# Changes to a nanobody against a bacterial GrpB family protein

The target was a bacterial protein of the GrpB family.

Target sequence: MQHITVVPYDPAWSGLYEAEAQAIAGVLGQRLTAIHHIGSTAVPGLAAKPVIDIMPVVRAVTEADECRADFEALGYEYLGEFGIPGRRYLRKGGDEWTHQMHIFASDDVHAIARHLAVRDYLRAHPARAAAYGALKLELAARFPYDIDGYCDGKDAFVGALERDALEWRAACDLKNGSNKA

Starting nanobody: QVQLQESGGGLVQAGGSLRLSCAASGRLRYVYDMGWFRQAPGKEREFVATIDLRTGSTYYTDSVKGRFTISRDNAKNTVYLQMNSLKPDDTAVYYCAAFYGLSPVSPDYLPLEYWGQGTQVTVSS

Structure prediction before any mutation:
Amino acid sequence: MQHITVVPYDPAWSGLYEAEAQAIAGVLGQRLTAIHHIGSTAVPGLAAKPVIDIMPVVRAVTEADECRADFEALGYEYLGEFGIPGRRYLRKGGDEWTHQMHIFASDDVHAIARHLAVRDYLRAHPARAAAYGALKLELAARFPYDIDGYCDGKDAFVGALERDALEWRAACDLKNGSNKA
Amino acid sequence: QVQLQESGGGLVQAGGSLRLSCAASGRLRYVYDMGWFRQAPGKEREFVATIDLRTGSTYYTDSVKGRFTISRDNAKNTVYLQMNSLKPDDTAVYYCAAFYGLSPVSPDYLPLEYWGQGTQVTVSS
């Protein structure tokens, strides 16, 4: 029976990300075009499940497949798409996993933008991040073993959050003019 | 809640075949993947195979590629593991798992998991 755990933000999470990102960059080498801390642990002040989500961006995901043995030597399970087309999903830590990796190709611009937009939006909107954290803490306390109840309680908030983040990112891009041809 | 019921385990001689079944019941709205894991005595649980319930895409660990096939019957909410050319090293308790979460575009992609009770597979030499 899986217990839903949400804890207050821990400032050590950024250091855990940096250390693991360095190891991942060592495995991927020249295949790596960018690497990002994503998910709730990437947002200061946001209560989260204490699992570090990492998004390496590679030229092609088939190049990441070449590194499977090296990732397994770091303790990762290499699980392929695992429900998201075009992703390579990896996790580390056995029954109490500590890190998840979401590898995307650099031309999968939509998937990359969605993850970054949500992270950056929450970083820029601390009141919204606090509201999300409070909701997660409340739902975890109310539904510690009821995954359906937990997901149902989050579904509308998460949907609205993503829409707002994408609109905010698009508005920021237009203001900067950096994407004009 | 999701409940998983495995069946089809047993004793088989090396080179033989078994077919495992996993019937899922309950609320499946947020289940996006199902798969098989195994645990031999004194070893950590290891990944065997998964299938995406929406697309049918499959993924296998290297040691079972070409010998094992995962498939689905969405009408019965059941996933199968056809295990051919079995080896003594395949001896383990086999667990079905269902992977649960919000949309693939969710900013919080923490997979939540349901596990079956396990079914024993024993391959004698």
């Amino acid at each position: 029976m899986q217990h839903i755990t949400v804890v207050p933000y821990d400032p050590a999470w950024s250091g855990l990300y940096e250390a693991e990102a360095q190891a991942i960059a060592g495995v991927l080498g020249q295949r790596l075009t960018a690497i990002h801390h994503i998910g709730s642990t990437a947002v200061p002040g946001l209560a989260a499940k204490p699992v570090i989500d990492i998004m390496p961006v590679v030229r092609a995901v088939t190049e990441a497949d070449e590194c499977r043995a090296d990732f397994e030597a770091l303790g990762y399970e290499y699980l392929g798409e695992f429900g998201i087309p075009g992703r390579r999903y990896l996790r580390k830590g056995g029954d109490e996993w500590t890190h998840q990796m979401h590898i995307f190709a650099s031309d999968d611009v939509h998937a990359i933008a969605r993850h970054l937009a949500v992270r950056d939006y929450l970083r820029a909107h601390p009141a919204r991040a606090a509201a999300y954290g409070a909701l997660k803490l409340e739902l975890a306390a109310r539904f510690p073993y009821d995954i359906d109840g937990y997901c149902d309680g989050k579904d509308a908030f998460v949907g609205a959050l993503e829409r707002d983040a994408l609109e905010w990112r698009a508005a920021c891009d237009l203001k900067n003019g950096s994407n004009k041809a | 809640q999701v409940q998983l019921q495995e069946s089809g385990g047993g004793l088989v001689q090396a080179g033989g075949s078994l077919r495992l079944s996993c019937a899922a019941s309950g609320r499946l709205r947020y289940v996006y993947d199902m798969g098989w894991f195994r645990q031999a005595p004194g070893k950590e649980r290891e990944f065997v195979a998964t299938i995406d319930l929406r697309t049918g895409s499959t993924y296998y660990t290297d040691s079972v590629k070409g010998r094992f096939t995962i498939s689905r019957d969405n009408a019965k909410n059941t996933v199968y593991l056809q295990m051919n050319s079995l080896k003594p090293d395949d001896t383990a308790v086999y667990y079905c798992a269902a992977f649960y979460g919000l949309s693939p575009v969710s900013p919080d992609y923490l997979p939540l998991e349901y596990w079956g009770q396990g079914t024993q597979v024993t391959v004698s030499s």

The site on the target spanned strands carrying Leu79 and Arg91, a loop carrying Phe82, and helices carrying His115 and the stretch from Ile147 to Glu162. The nanobody met it mainly through CDR3, with help from CDR1, CDR2 and the framework. Numbering is sequential along each chain and follows no antibody scheme.

All structures and binding outcomes here were predicted by computation, and none was measured. Each variant was built from and compared with the template, the best design up to that point.

## E113D

The change E113D in CDR3 left predicted binding about the same. Like glutamate, the shorter aspartate formed a salt bridge with target Arg91 and a backbone hydrogen bond to target Gln2. It gave up packing against target Trp97 but added a hydrogen bond to Gln2, perhaps an even exchange. The starting design remained the template.

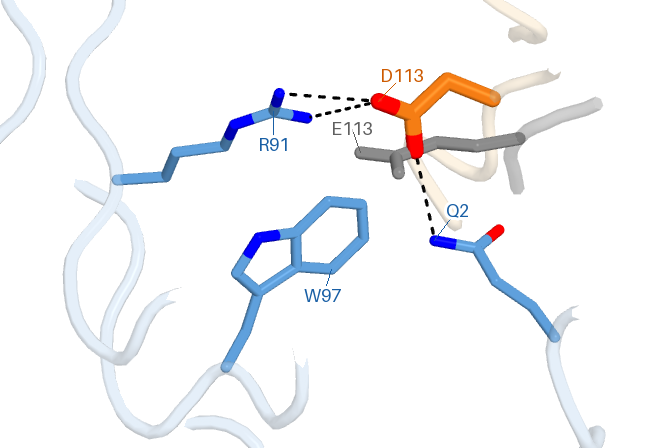
E113D, with the old side chain in gray, the new one in orange, and target Gln2, Arg91 and Trp97 in blue. Only one of the repeated predictions is pictured each time, with dashes for its possible hydrogen bonds; the text counts only contacts that most of the models share.

## L28T, R29K and V105R

A variant combining L28T and R29K in CDR1 with V105R in CDR3 ranked lower. In the template, Leu28 had no lasting target contact, Arg29 paired with target Asp155, and Val105 lay against target Arg114 and Glu162. The variant could not be placed reliably. An arginine beside Arg114 may have been repelled, but the effects of the changes could not be separated.

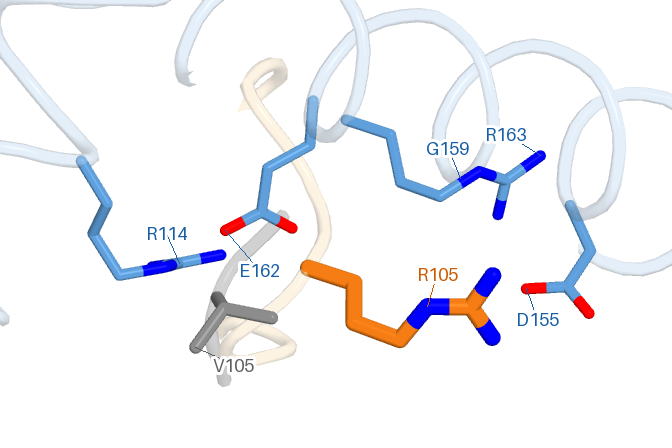
V105R with target Arg114, Gly159 and Glu162.

## P111I

With P111I in CDR3, the ranking was essentially unchanged. Proline had rested on target Tyr89, and isoleucine also reached target Phe82 and Trp97. The wider hydrophobic contact may have been offset elsewhere, since binder Arg45 lost its salt bridge to target Asp95. The change was not kept.

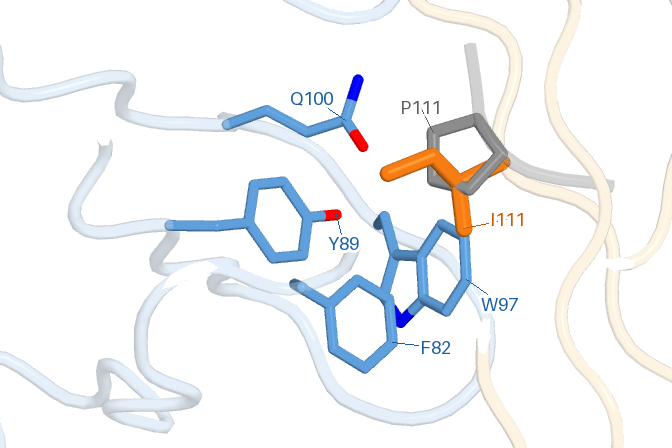
P111I among target Phe82, Tyr89 and Trp97.

## Y100Q, S106L and D108L

Together, the CDR3 changes Y100Q, S106L and D108L gave a poorer predicted binder. Binder Tyr100 had covered target Ile147 and Cys151, while Ser106 only grazed target Val158. Binder Asp108 had hydrogen-bonded to target Tyr132 and paired with target Lys136 and Lys154. No dependable model of the complex emerged, so lost aromatic packing and lost charge pairing were both possible causes.

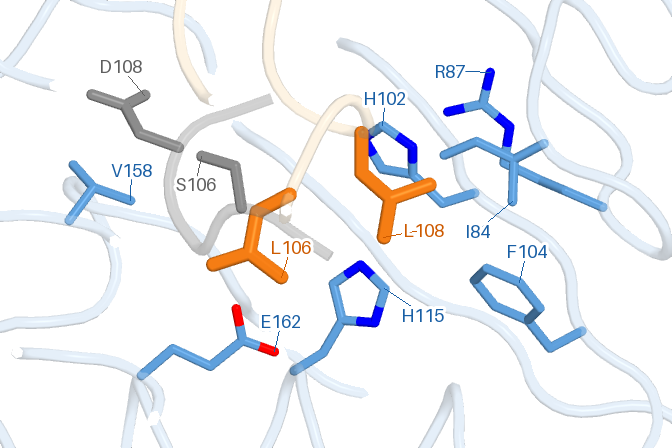
D108L and S106L overlaid on the template's pose, with target Ile84, His115 and Val158.

## Y109K

Predicted binding was weaker after Y109K alone. This CDR3 tyrosine had packed against target His115 and hydrogen-bonded to it. The variant's position on the target was uncertain, but a plausible reading is that lysine brought a charge into surroundings that could not compensate for it.

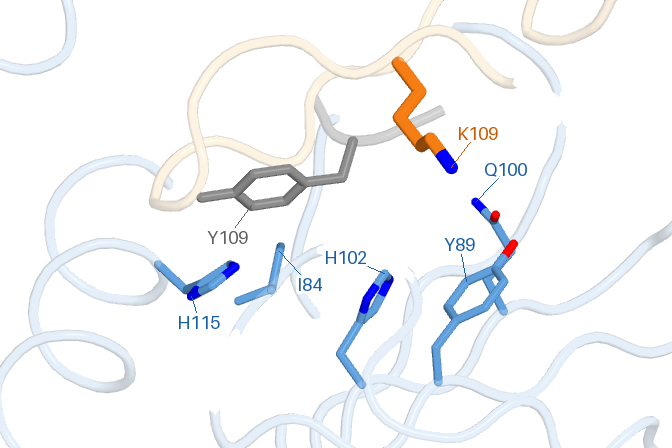
Y109K overlaid on the template's pose, with target Ile84, His102 and His115.

## Y100F and L112K

The CDR3 pair Y100F and L112K ranked lower. Both original side chains had touched target Ile147, with the tyrosine also meeting target Cys151 and the leucine target Gln2. Phenylalanine removed a hydroxyl, and lysine put a charge at a largely nonpolar contact. Either could have mattered, and no trustworthy pose was available to examine.

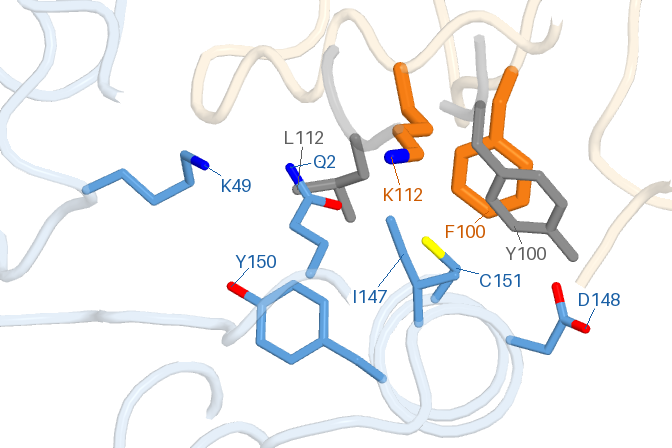
Y100F and L112K with target Gln2, Ile147 and Cys151.

## Y59H and S106E

Combining Y59H in CDR2 with S106E in CDR3 made no clear difference to predicted binding. Binder Tyr59 had hydrogen-bonded to target Arg68 and lain along target Tyr78 to Gly80, whereas histidine met target Glu81 and Pro85. The new glutamate gained a hydrogen bond to target Tyr132 and a salt bridge to target Lys154. Gains and losses may have balanced, and neither change was retained.

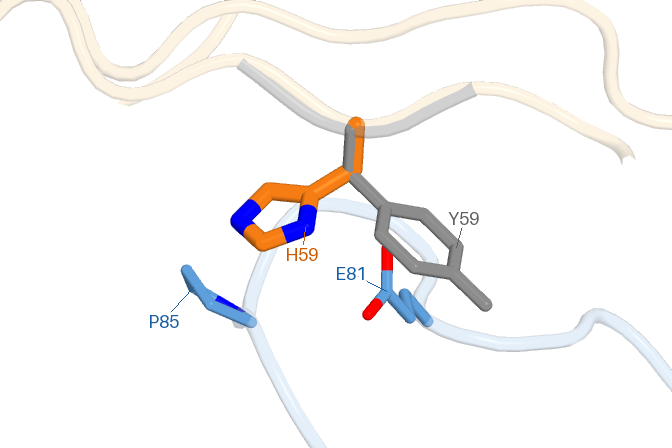
Y59H near target Glu81 and Pro85, with the old binder overlaid on the new pose.

## F99E, Y100I and Y109L

The variant carrying F99E, Y100I and Y109L was a poorer predicted binder. These changes stripped CDR3 of aromatic rings that had contacted target Phe82, Ile147, Cys151 and His115, and no convincing bound arrangement was found. A carboxylate would be expected to suit Phe82 poorly, although that change was not tested alone.

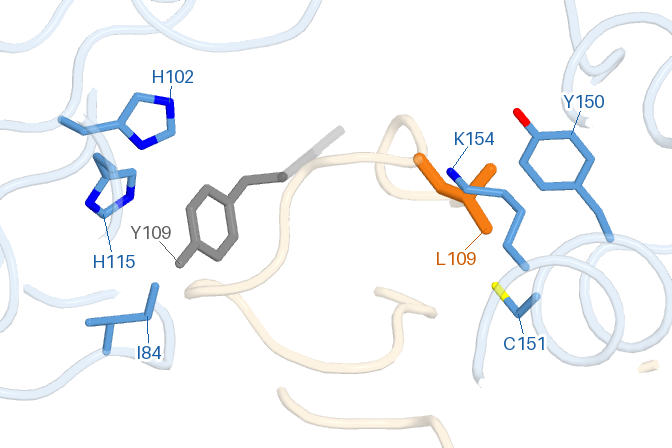
Y109L overlaid on the template's pose, with target Ile84, His102 and His115.

## Y59R

On its own, Y59R weakened predicted binding. The CDR2 tyrosine had sat against target Arg68, so the change may have brought like charges together. This remained an inference, because the variant's bound position was unresolved.

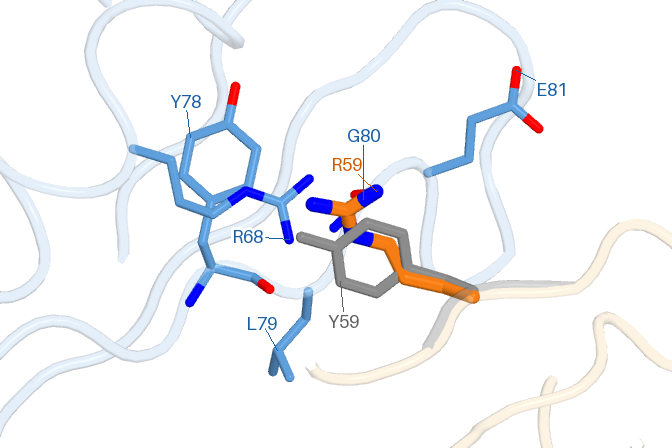
Y59R overlaid on the template's pose, with target Arg68, Tyr78 and Leu79.

## Y59T, F99D and Y109L

The combination of Y59T, F99D and Y109L ranked lower. The original rings had met the target around Leu79, Phe82 and His115, respectively, and the variant had no reliable pose. As with F99E, an acid replaced a hydrophobic partner of Phe82, but the accompanying changes again prevented a firm attribution.

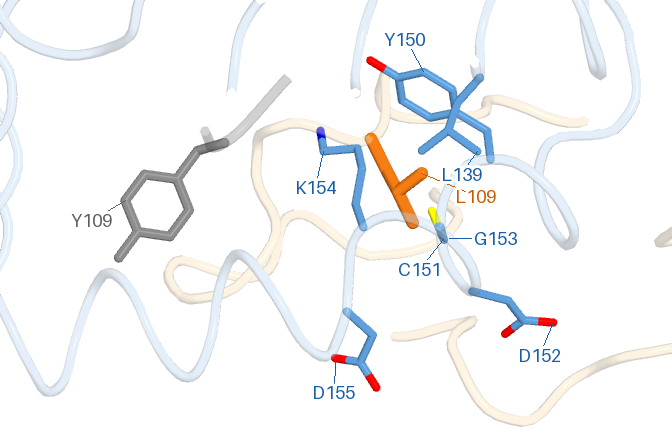
Y109L overlaid on the template's pose, with target Tyr150, Cys151 and Lys154.

## L110K

The CDR3 change L110K produced a poorer predicted binder. Leucine had nestled against target Lys49 and Val51. Although the new complex could not be modelled with confidence, lysine would probably lose hydrophobic contact there and face repulsion from Lys49.

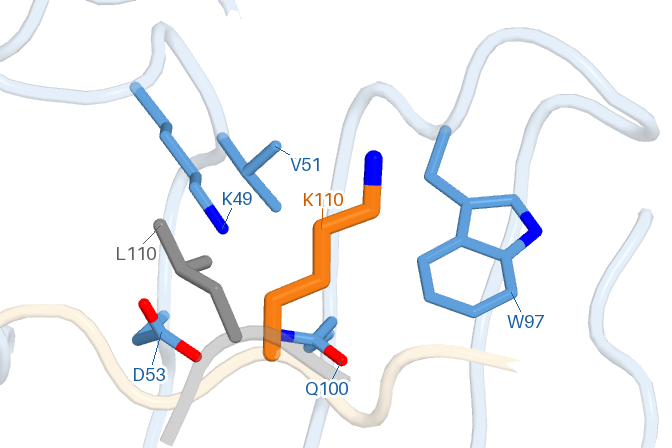
L110K with target Lys49, Val51 and Asp53.

## Y59N and Y109V

A variant with Y59N and Y109V ranked about level with the template and was not carried forward. Asparagine only brushed target Leu79 to Glu81, and valine scarcely reached target Gln100. The tyrosines' hydrogen bonds to target Arg68 and His115 were gone, so the contacts did not explain this tolerance. It suggested that Y59R and Y109K had suffered more from the incoming side chains than from losing the rings.

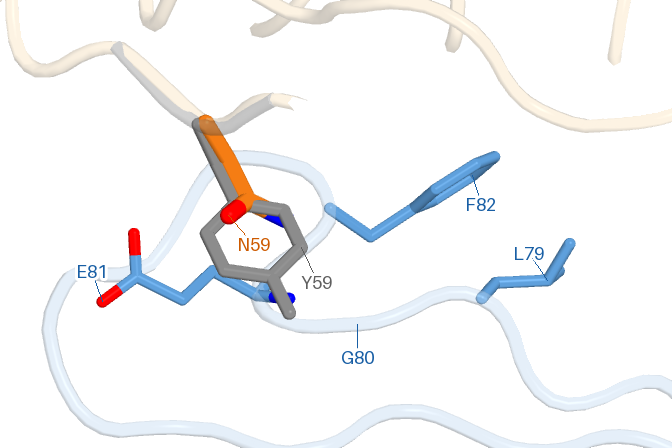
Y59N near target Leu79, Gly80 and Glu81, with the old binder overlaid on the new pose.

## T50S, P104H and P107G

Predicted binding was far stronger with T50S in CDR2 and P104H and P107G in CDR3, and this variant became the template. Binder residue 50 remained in marginal contact with target Leu79 and Phe82. Binder Pro104 had touched target Ile84, whereas histidine lay against target Val158 and Gly159. Binder Pro107 had rested on target Val118, whereas glycine hydrogen-bonded through its backbone to target Ser40.

Nearby, the backbones of binder Ser103 and Val105 gained hydrogen bonds to target Arg114 and Glu162, respectively. Proline restricts the backbone and lacks an amide hydrogen, so replacing the prolines may have let CDR3 settle more closely into the site. No variant isolated any one of these changes.

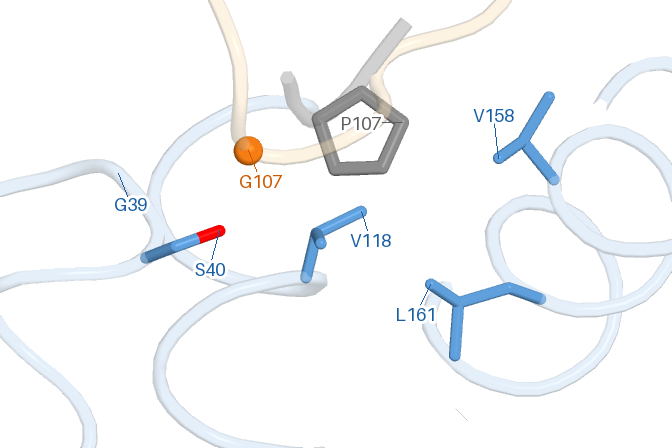
P107G with target Gly39, Ser40 and Val118.

## E113D

Applied to the new template, E113D ranked far lower. Aspartate kept the salt bridge to target Arg91 but this time lost the backbone hydrogen bond to target Gln2. Binder Ser106 also lost its bond to target Tyr132, and binder Asp62 its salt bridge to target Arg68. The rearranged loop may have needed glutamate's longer reach, which would explain why a once neutral change became costly.

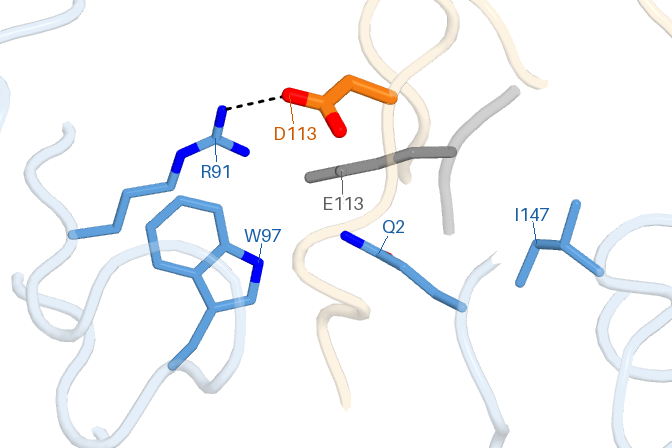
E113D with target Gln2, Arg91, Trp97 and Ile147.

## D52S

The CDR2 change D52S gave a better predicted binder and joined the template. Aspartate had only skimmed target Gly83, and serine made no persistent contact. However, binder Asp33 gained a hydrogen bond to the Gly83 backbone. The benefit was probably indirect, with removal of a nearby negative charge helping Asp33 to take up this position.

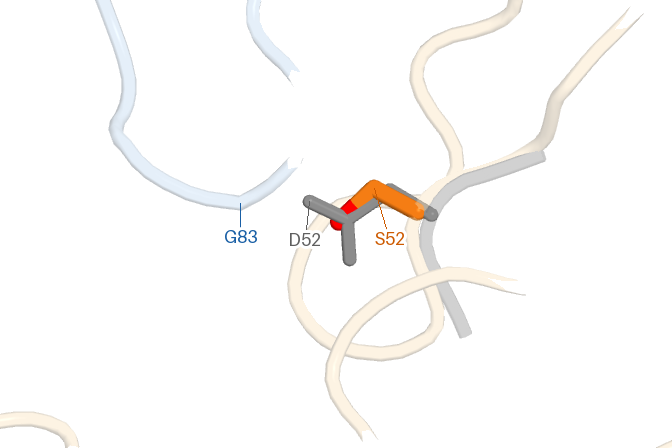
D52S with target Gly83.

## Y109E and L110D

Introducing Y109E and L110D into CDR3 made predicted binding weaker. In this template, Tyr109 sat among target Ile38, Gly39, Asp53, His102 and His115, whereas glutamate offered only a backbone hydrogen bond to target Gln100. At binder position 110, aspartate stayed against target Lys49 and paired with target Lys154, but lost leucine's contacts with target Trp97 and Gln100. The new salt bridge apparently could not repay the lost packing.

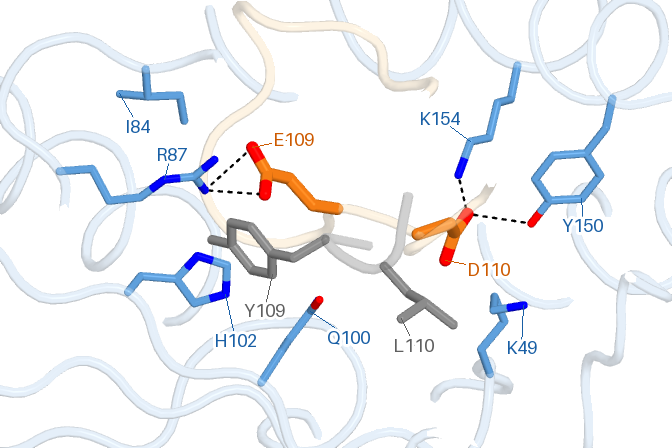
Y109E and L110D with target Lys49, Gln100, His102 and Lys154.

## F99I and L102F

With F99I and L102F in CDR3, the variant ranked higher and became the template. Isoleucine preserved the contact with target Phe82, while Phe37 in the binder's framework gained packing against target Leu79 and Phe82. Binder Phe102 touched only target Cys151, where leucine had also reached target Lys154, Asp155 and Val158. A smaller residue at position 99 may have made room for the framework, but the contributions of the changes were not separated.

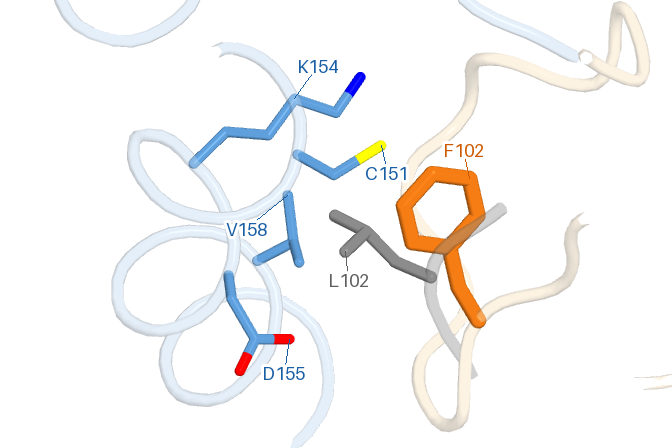
L102F with target Cys151, Lys154, Asp155 and Val158.

## T50S, D52S, F99I, L102F, P104H and P107G together

The best design carried these six changes. It ranked far higher than the starting nanobody, and its interface was predicted with confidence.

Final sequence: QVQLQESGGGLVQAGGSLRLSCAASGRLRYVYDMGWFRQAPGKEREFVASISLRTGSTYYTDSVKGRFTISRDNAKNTVYLQMNSLKPDDTAVYYCAAIYGFSHVSGDYLPLEYWGQGTQVTVSS

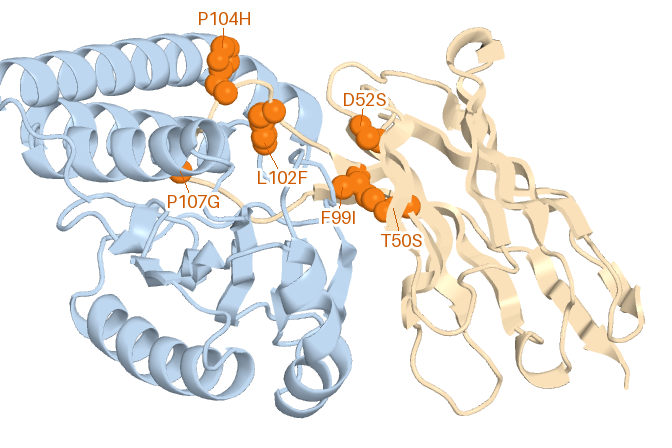
The final complex, with the target in pale blue, the binder in pale orange, and side chains that differ from the start as orange spheres.

The predictions favored a CDR3 whose backbone could hydrogen-bond to target Ser40, Arg114, Tyr132 and Glu162, as it did with histidine at binder position 104 and glycine at 107. Hydrophobic side chains flanked this segment: binder Ile99 and Phe37 against target Phe82, and binder Tyr100, Phe102 and Leu112 over target Ile147 and Cys151. Tyrosines at binder positions 59 and 109 packed broadly, although the starting design tolerated their joint replacement by smaller neutral residues. Serine was preferred to aspartate at position 52.

Charge suited positions with an opposite partner. Binder Arg27 and Arg29 faced the target's acidic Asp152 and Asp155 patch, binder Asp108 paired with target Lys154, and binder Glu113 paired with target Arg91. The predictions argued against shortening that glutamate in the remodelled loop, and against positive charge at binder positions 59, 109 and 110. With less certainty, since the evidence came from combined changes, they also disfavored acids at 99, 109 and 110, where uncharged side chains that pack well were the safer choice.